# Reading a nanobody interface on BCAT1

How does a binder cover greasy side chains when charged ones sit right beside them? This site on mitochondrial branched-chain-amino-acid aminotransferase 1 (BCAT1) from Arabidopsis thaliana mixes leucine, isoleucine and methionine with acids and bases, which are costly to bury without a partner. All structures and binding changes here are computed, and none is measured.

Target: KIWGFRMHGTKAAASVVEEHVSGAEREDEEYADVDWDNLGFSLVRTDFMFATKSCRDGNFEQGYLSRYGNIELNPAAGILNYGQGLIEGMKAYRGEDGRVLLFRPELNAMRMKIGAERMCMHSPSVHQFIEGVKQTVLANRRWVPPPGKGSLYLRPLLFGSGASLGVAAASEYTFLVFGSPVQNYFKEGTAALNLYVEEVIPRAYLGGTGGVKAISNYGPVLEVMRRAKSRGFSDVLYLDADTGKNIEEVSAANIFLVKGNTIVTPATSGTILGGITRKSIIEIALDLGYKVEERSVPVEELKEAEEVFCTGTAAGVASVGSITFKNTRTEYKVGDGIVTQQLRSILVGIQTGSIQDTKDWVLQIA

Starting nanobody: EVQLLESGGGEVQPGGSLRLSCAASGFTFSLYDISWYRQAPGKQREWVSTIYTGDSTGYAESVKGRFTISRDNAKNTLYLQMSSLRAEDTAVYYCAAGYDKRQTDHWGQGTLVTVKP

A model of the two together, with the target as the first chain:
Amino acid sequence: KIWGFRMHGTKAAASVVEEHVSGAEREDEEYADVDWDNLGFSLVRTDFMFATKSCRDGNFEQGYLSRYGNIELNPAAGILNYGQGLIEGMKAYRGEDGRVLLFRPELNAMRMKIGAERMCMHSPSVHQFIEGVKQTVLANRRWVPPPGKGSLYLRPLLFGSGASLGVAAASEYTFLVFGSPVQNYFKEGTAALNLYVEEVIPRAYLGGTGGVKAISNYGPVLEVMRRAKSRGFSDVLYLDADTGKNIEEVSAANIFLVKGNTIVTPATSGTILGGITRKSIIEIALDLGYKVEERSVPVEELKEAEEVFCTGTAAGVASVGSITFKNTRTEYKVGDGIVTQQLRSILVGIQTGSIQDTKDWVLQIA
Amino acid sequence: EVQLLESGGGEVQPGGSLRLSCAASGFTFSLYDISWYRQAPGKQREWVSTIYTGDSTGYAESVKGRFTISRDNAKNTLYLQMSSLRAEDTAVYYCAAGYDKRQTDHWGQGTLVTVKP
């Protein structure tokens, strides 16, 4: 408290150039003018984004909505110079009954908080994170696709916006949320992935940042993924850096093997991102009576699997049709009537409200 | 700071029951997967049971049907109800909490369960 002094309007190291907006300026159309049948996973500009900044004590301001637009950054911002930033990924769904739903948003909030601790950043509280996401979805309600036509992908983004020339934690942090309508990452009938096992370049190592969703994790993946795609593969499957013998995950998704009544996924022991879809699928599988093993998974075990699937917010639950290790291609069951499809259907049903949510995983926001 | 404190151990006859508790503090209890492990004299620590953030439960085959894991988020307390106890269940029982890799290594000090032969 310092009454009589200016305690407002500290100039930010990063700023949203557009004026704050009120709810009265929102579009009242039920749906934006979008070809909902031909969405991909490319950026579609929406109406609004949410922004807030850390105060000097590390707490975040209430925040505000603005129209979607560019941000301004000081050239010395920590994100630009030292890669101090985190992302999240989540979706808003429209159910057949018209509700607008978020799936386990507190887990995204907590994952950002944990990542912020690793990256020496201040982060919004769980409540502030969820409030920012809610405001973003409500302000962009017309961009949430109709039932069965996709979802509104949401990108919470936290980065060091304070200026500094030394290698040091930024003095100010900016939290943004924006969205883009997207279809399922792989369309039905073309969803089966063909993976190549990368033996030389690991995705992560102990002591690195592979266990958190740091922005700096994704630049290094691009070269490896590009080479695999130029050879006709969908993506790569990484092995652990320590031994080179155990599978870990795909570039941006976790991996599961189905072996009879047992579902196996690599343990999240320092080098594998703790995916929220992964956590959710484990619980769904346990409730259905499957045995679930979270452990080290030797690459040779891929030959023993009947099905393989990947999980992530972008991909949902995506079938793997083949994995190539060295010069050997192994094929897996895909399509209807398999464990992968059972798990996908239940997850999507919960996310969209067509299956009863007995676990309080769904937050209704409209 | 994260703290986990187990209690409820003791001596019991074969076929008997015990209820273990683990009081937790220093973290948001409802957002963590919380587990029981045990270690018998001269043996490796082994997983017993986990309750996940969505309240799904998993059990080791050796205890399935006899042990029940549960929690009370209002009291920040994890429980293990053990029944039909056998001599093989004699061990120090530990609770552990994890959200991701950096959180999986929070361990309590343990509570001893002895099943008299």

Numbering is sequential along each chain and follows no antibody scheme. Each round makes one mutation in the parent, the best design so far. CDR1, CDR2 and CDR3 are the nanobody's binding loops.

## Round 1: R102H

What happens when Arg102 in CDR3 becomes histidine?

Prediction: The mutant is a far better predicted binder and becomes the parent. Arginine only grazes target Val212, whereas histidine rests against target Ala267 and Glu294 and hydrogen-bonds to the latter's backbone. Salt bridges also appear, from binder Asp100 to target Arg278 and Lys279, and from binder Lys101 to target Glu294. A flat ring may fit here in a way that lets neighbouring residues settle.

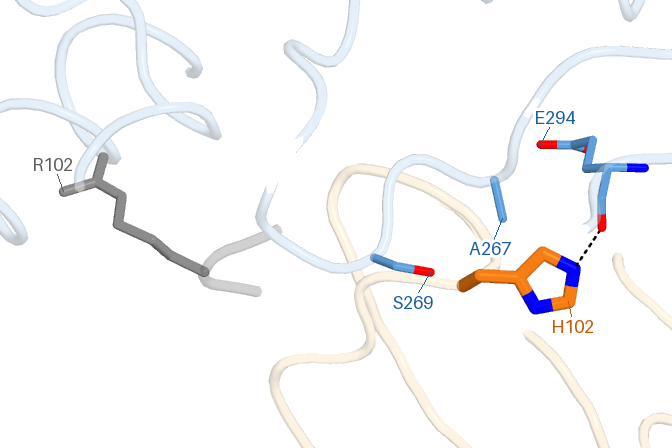
R102H near target Ala267, Ser269 and Glu294, with the old binder laid onto the new pose, the old side chain gray, the new orange and target residues blue. In every panel, a dashed line is a polar contact in that particular model; some don't hold up in repeat predictions, and the text doesn't count them.

## Round 2: S56H

How does histidine fare in place of Ser56 in CDR2?

Prediction: It is expected to reduce affinity sharply, so serine stays. Ser56 hydrogen-bonds to target Glu283, Asp287 and Lys359 while touching Leu286. The mutant has no reliable placement on the target, perhaps because a ring cannot fit into this close polar network.

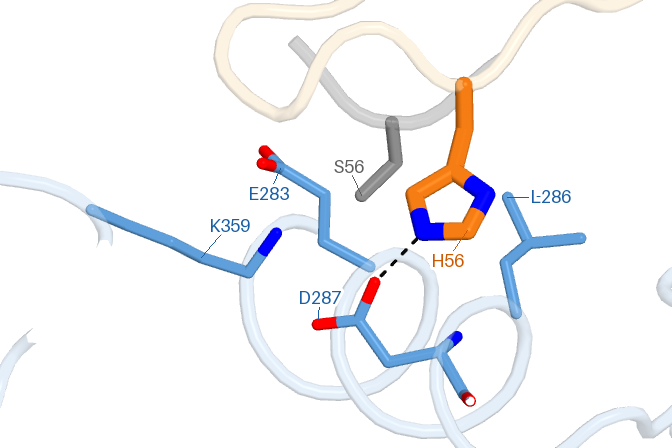
S56H with target Glu283, Leu286, Asp287 and Lys359.

## Round 3: D55N

What if Asp55 in CDR2 becomes neutral asparagine?

Prediction: Expected affinity is about the same, and the parent stands. Both residues bond to target Glu283 through their backbone, which may explain the indifference to charge. Elsewhere, CDR3 gains contact with target Thr268 but gives up interactions with Leu107, Arg111 and Lys279.

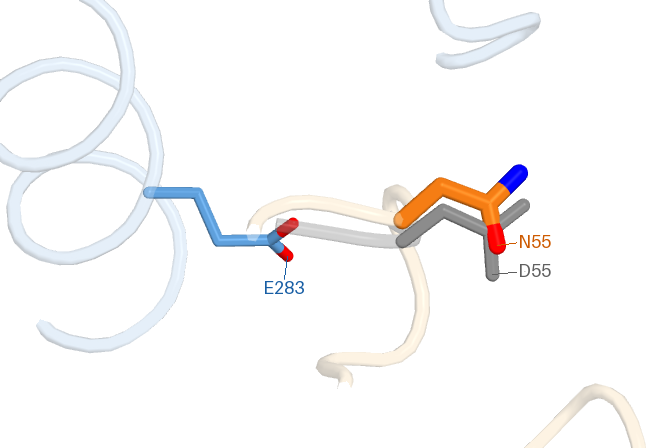
D55N beside target Glu283.

## Round 4: Y99K

What follows from exchanging Tyr99 in CDR3 for lysine?

Prediction: This is a far poorer predicted binder, and it is set aside. Tyrosine lies against target Met110, Arg111, Ile114 and Lys279 and hydrogen-bonds to the backbone of Leu107. With lysine, no dependable binding arrangement emerges. A thin, positive chain is probably ill suited to a greasy patch bordered by positive charges.

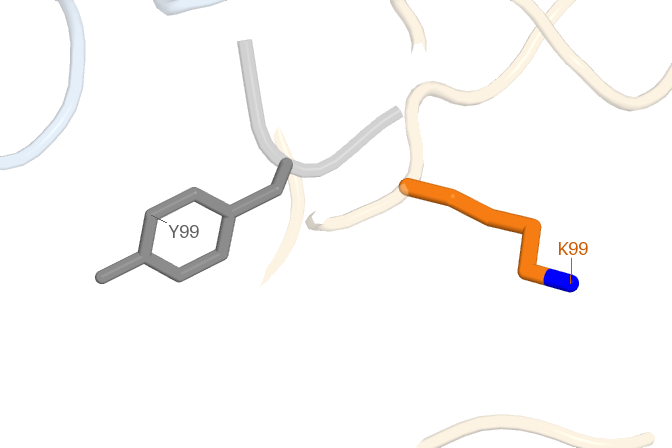
Y99K, with the old binder laid onto the new pose and no target residue near enough to draw.

## Round 5: D55G

And if binder Asp55 becomes glycine, with no side chain at all?

Prediction: The mutation is expected to help slightly and is carried forward. The backbone bond to target Glu283 persists, while binder Tyr99 and Gln103 pick up contacts with target Gly274 and Thr268, respectively. Since neutralizing the charge makes little difference, glycine's small size or backbone freedom is the likelier cause.

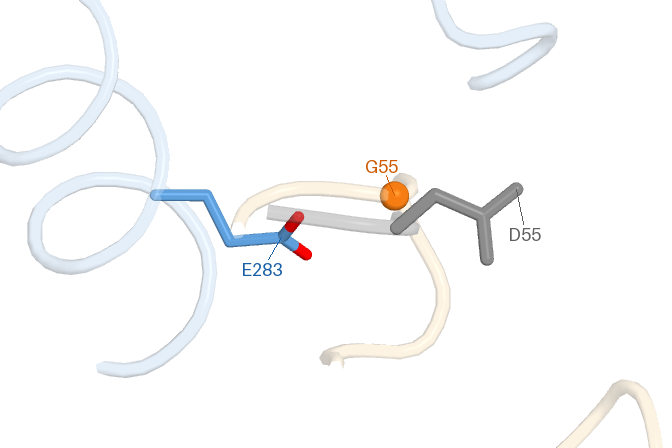
D55G beside target Glu283.

## Round 6: Y52K

How does the design respond to lysine instead of Tyr52 in CDR2?

Prediction: Lysine is expected to hurt badly, so the parent keeps tyrosine. Tyr52 covers Ile282, Glu283 and Leu286 on a target helix and hydrogen-bonds to target Glu294. The mutant's position is uncertain. Lysine might seem a match for those acids, but it presumably cannot replace the ring's broad packing surface.

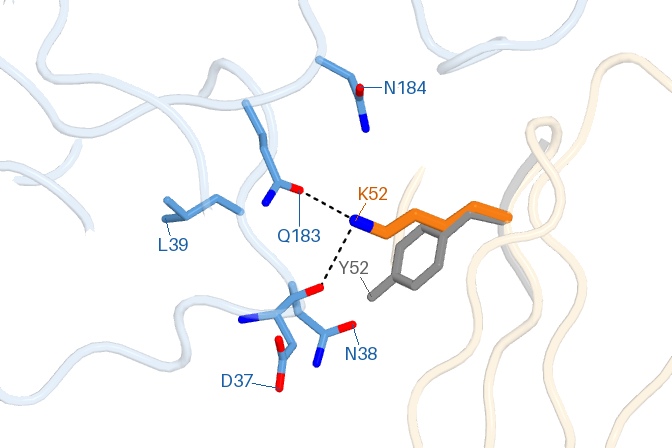
Y52K, with the old binder laid onto the new pose, near target Asp37, Asn38, Leu39, Gln183 and Asn184.

## Round 7: K101R

Does it matter if Lys101 in CDR3 becomes arginine?

Prediction: Arginine is expected to enhance affinity slightly, and it joins the parent. It keeps the salt bridge to target Glu294 but loses lysine's packing there, and binder Asp100 now lies near that same acid. Arginine's broader charged group may pair more comfortably, though the contacts do not clearly explain the gain.

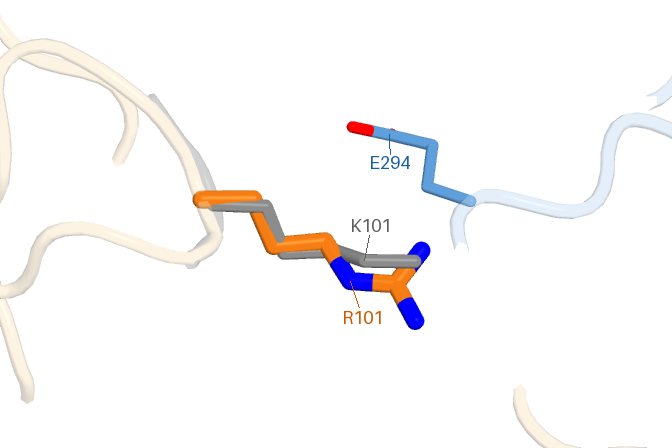
K101R beside target Glu294.

## Round 8: G58S

What does serine do in place of Gly58 in CDR2?

Prediction: It is expected neither to help nor to hurt appreciably, and is not kept. Glycine has no consistent target contact, while serine touches target Leu286. Changes in CDR3 may offset this: binder Arg101 engages target Glu294 more fully, but binder Asp100 loses its salt bridge to target Arg278.

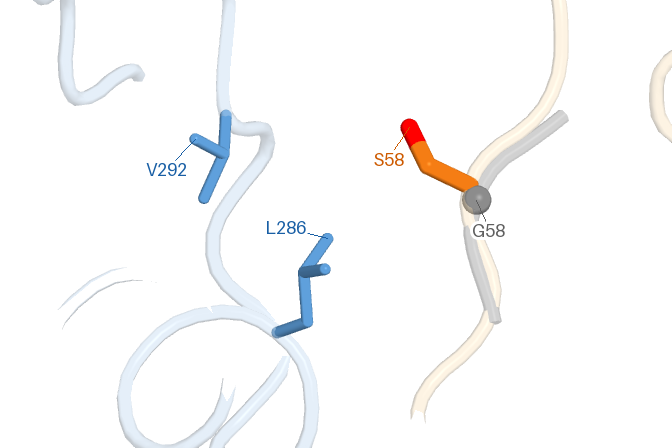
G58S with target Leu286 and Val292.

## Round 9: H102F

What if binder His102 trades its ring for that of phenylalanine?

Prediction: The two are comparable predicted binders, and histidine stays. Phenylalanine still sits against target Ala267 and Glu294, without the hydrogen bond to the Glu294 backbone. The salt bridge from binder Asp100 to target Arg278 also goes. This suggests that ring packing matters more at position 102 than hydrogen bonding.

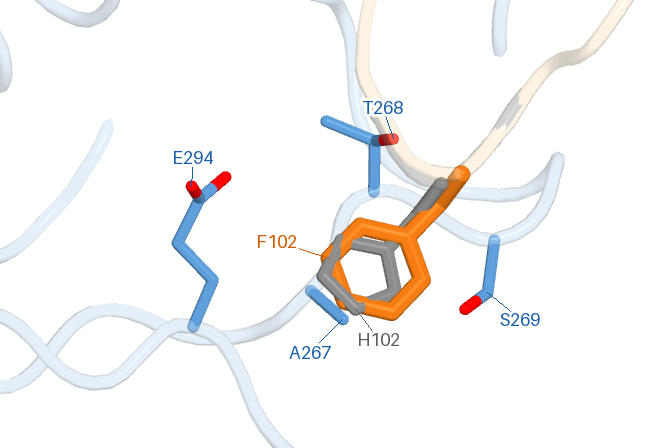
H102F with target Ala267, Thr268, Ser269 and Glu294.

## Round 10: G58F

How does phenylalanine fare in place of binder Gly58?

Prediction: It makes a much poorer predicted binder and is dropped. The ring reaches target Val292, which glycine does not, but binder Tyr52 and Ser56 both lose touch with target Leu286. Ser56 also loses its bond to the backbone of target Glu283. The added bulk seems to pry CDR2 away from the helix.

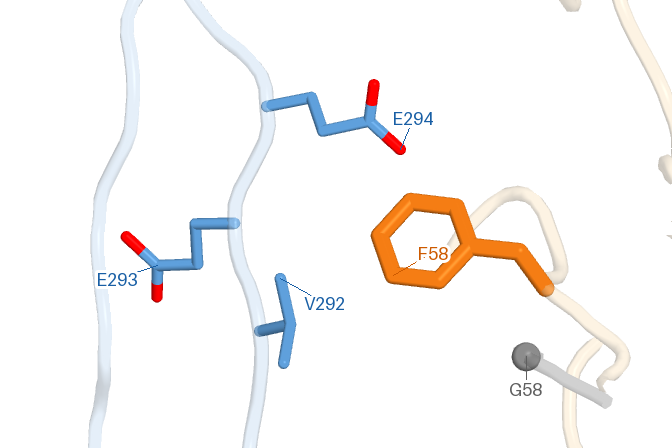
G58F with target Val292, Glu293 and Glu294.

## Round 11: G58N

What about changing binder Gly58 to asparagine?

Prediction: This mutation is expected to enhance affinity, giving a new parent. Where glycine offers no lasting contact, asparagine leans on target Leu286 and hydrogen-bonds to the backbone of target Val292. Binder Arg101 also gains packing against target Glu294. The amide plausibly reaches a backbone partner that serine misses, without phenylalanine's crowding.

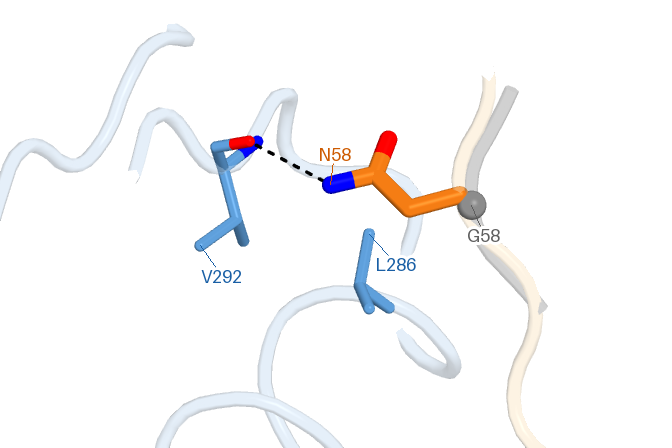
G58N with target Leu286 and Val292.

## Round 12: Y99S

What happens when binder Tyr99 becomes serine, another hydroxyl-bearing residue?

Prediction: Serine is expected to reduce affinity, so tyrosine remains. The parent's ring spans target Leu107, Met110, Arg111, Ile114, Gly274 and Lys279, whereas serine merely brushes Ile114. The nanobody shifts, and binder Asp33 loses its salt bridge to target Lys279 as binder Asp100 gains one. Together with the lysine result, this points to a need for broad nonpolar surface.

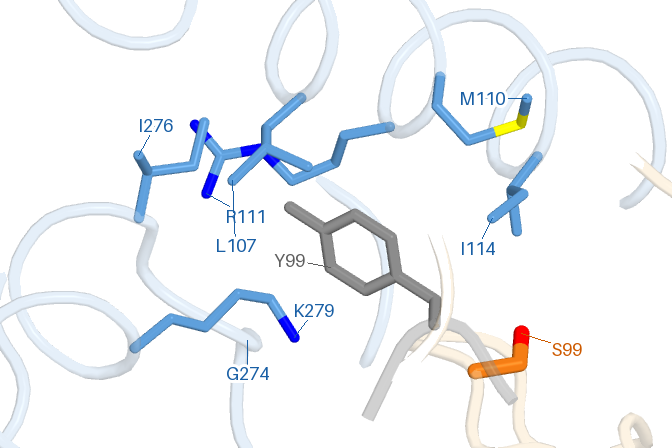
Y99S with target Leu107, Met110, Arg111, Ile114, Gly274, Ile276 and Lys279.

## Round 13: H102L

How does leucine compare with the binder's His102?

Prediction: The leucine version is a poorer predicted binder, and the parent is unchanged. Histidine contacts target Ala267 and Glu294, but leucine keeps only Ala267. Binder Asp100 also lets go of target Thr268 and pairs with target Lys279. Across arginine, histidine, phenylalanine and leucine, a flat ring appears to suit this spot best.

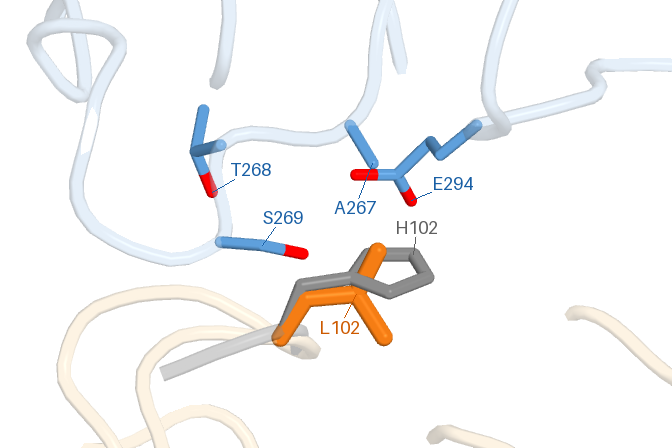
H102L with target Ala267, Thr268, Ser269 and Glu294.

## Round 14: G54N

What does asparagine do in place of Gly54 in CDR2?

Prediction: It is expected to hurt greatly, and glycine is retained. The Gly54 backbone hydrogen-bonds to target Glu283 and Lys359, while the mutant finds no convincing bound position. There may be no room for a side chain, or the turn may need a backbone shape that glycine adopts most easily.

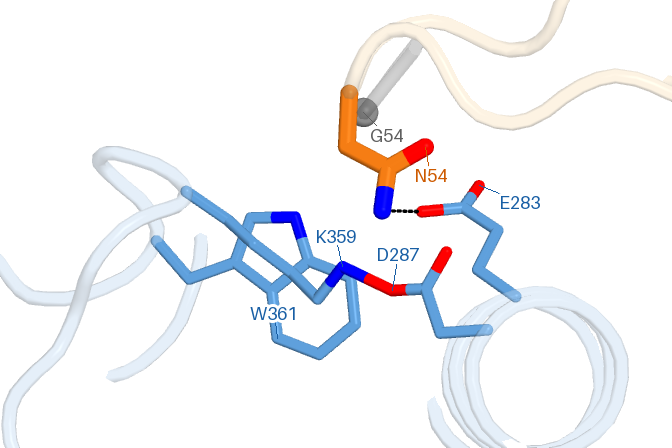
G54N with target Glu283, Asp287, Lys359 and Trp361.

## What does this target want?

The best design carries D55G, G58N, K101R and R102H, and is a far better predicted binder than the start.

Final nanobody: EVQLLESGGGEVQPGGSLRLSCAASGFTFSLYDISWYRQAPGKQREWVSTIYTGGSTNYAESVKGRFTISRDNAKNTLYLQMSSLRAEDTAVYYCAAGYDRHQTDHWGQGTLVTVKP

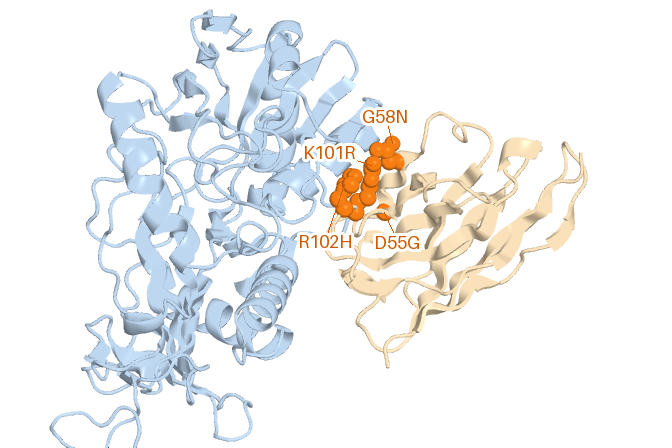
The final complex, with the target pale blue, the binder pale orange and side chains that differ from the start as orange spheres.

The predictions favor aromatic rings at the binder's main packing positions: Tyr52 against target Ile282 and Leu286, Tyr99 over target Met110 and Ile114, and histidine or phenylalanine at 102 against target Ala267 and Glu294. Near target Glu283 they favor small CDR2 residues, strongly for Gly54 and Ser56 and mildly for Gly55. Binder position 58 does best with a medium-sized polar side chain that reaches the target backbone.

Complementary charges surround this core, with binder Asp33, Asp100 and Arg101 meeting target Lys279, Arg278 and Glu294, respectively, although neither aspartate is tested by mutation. The predictions disfavor replacing the rings with charged, small or branched side chains, enlarging binder residues 54 or 56, and placing a bulky ring at 58.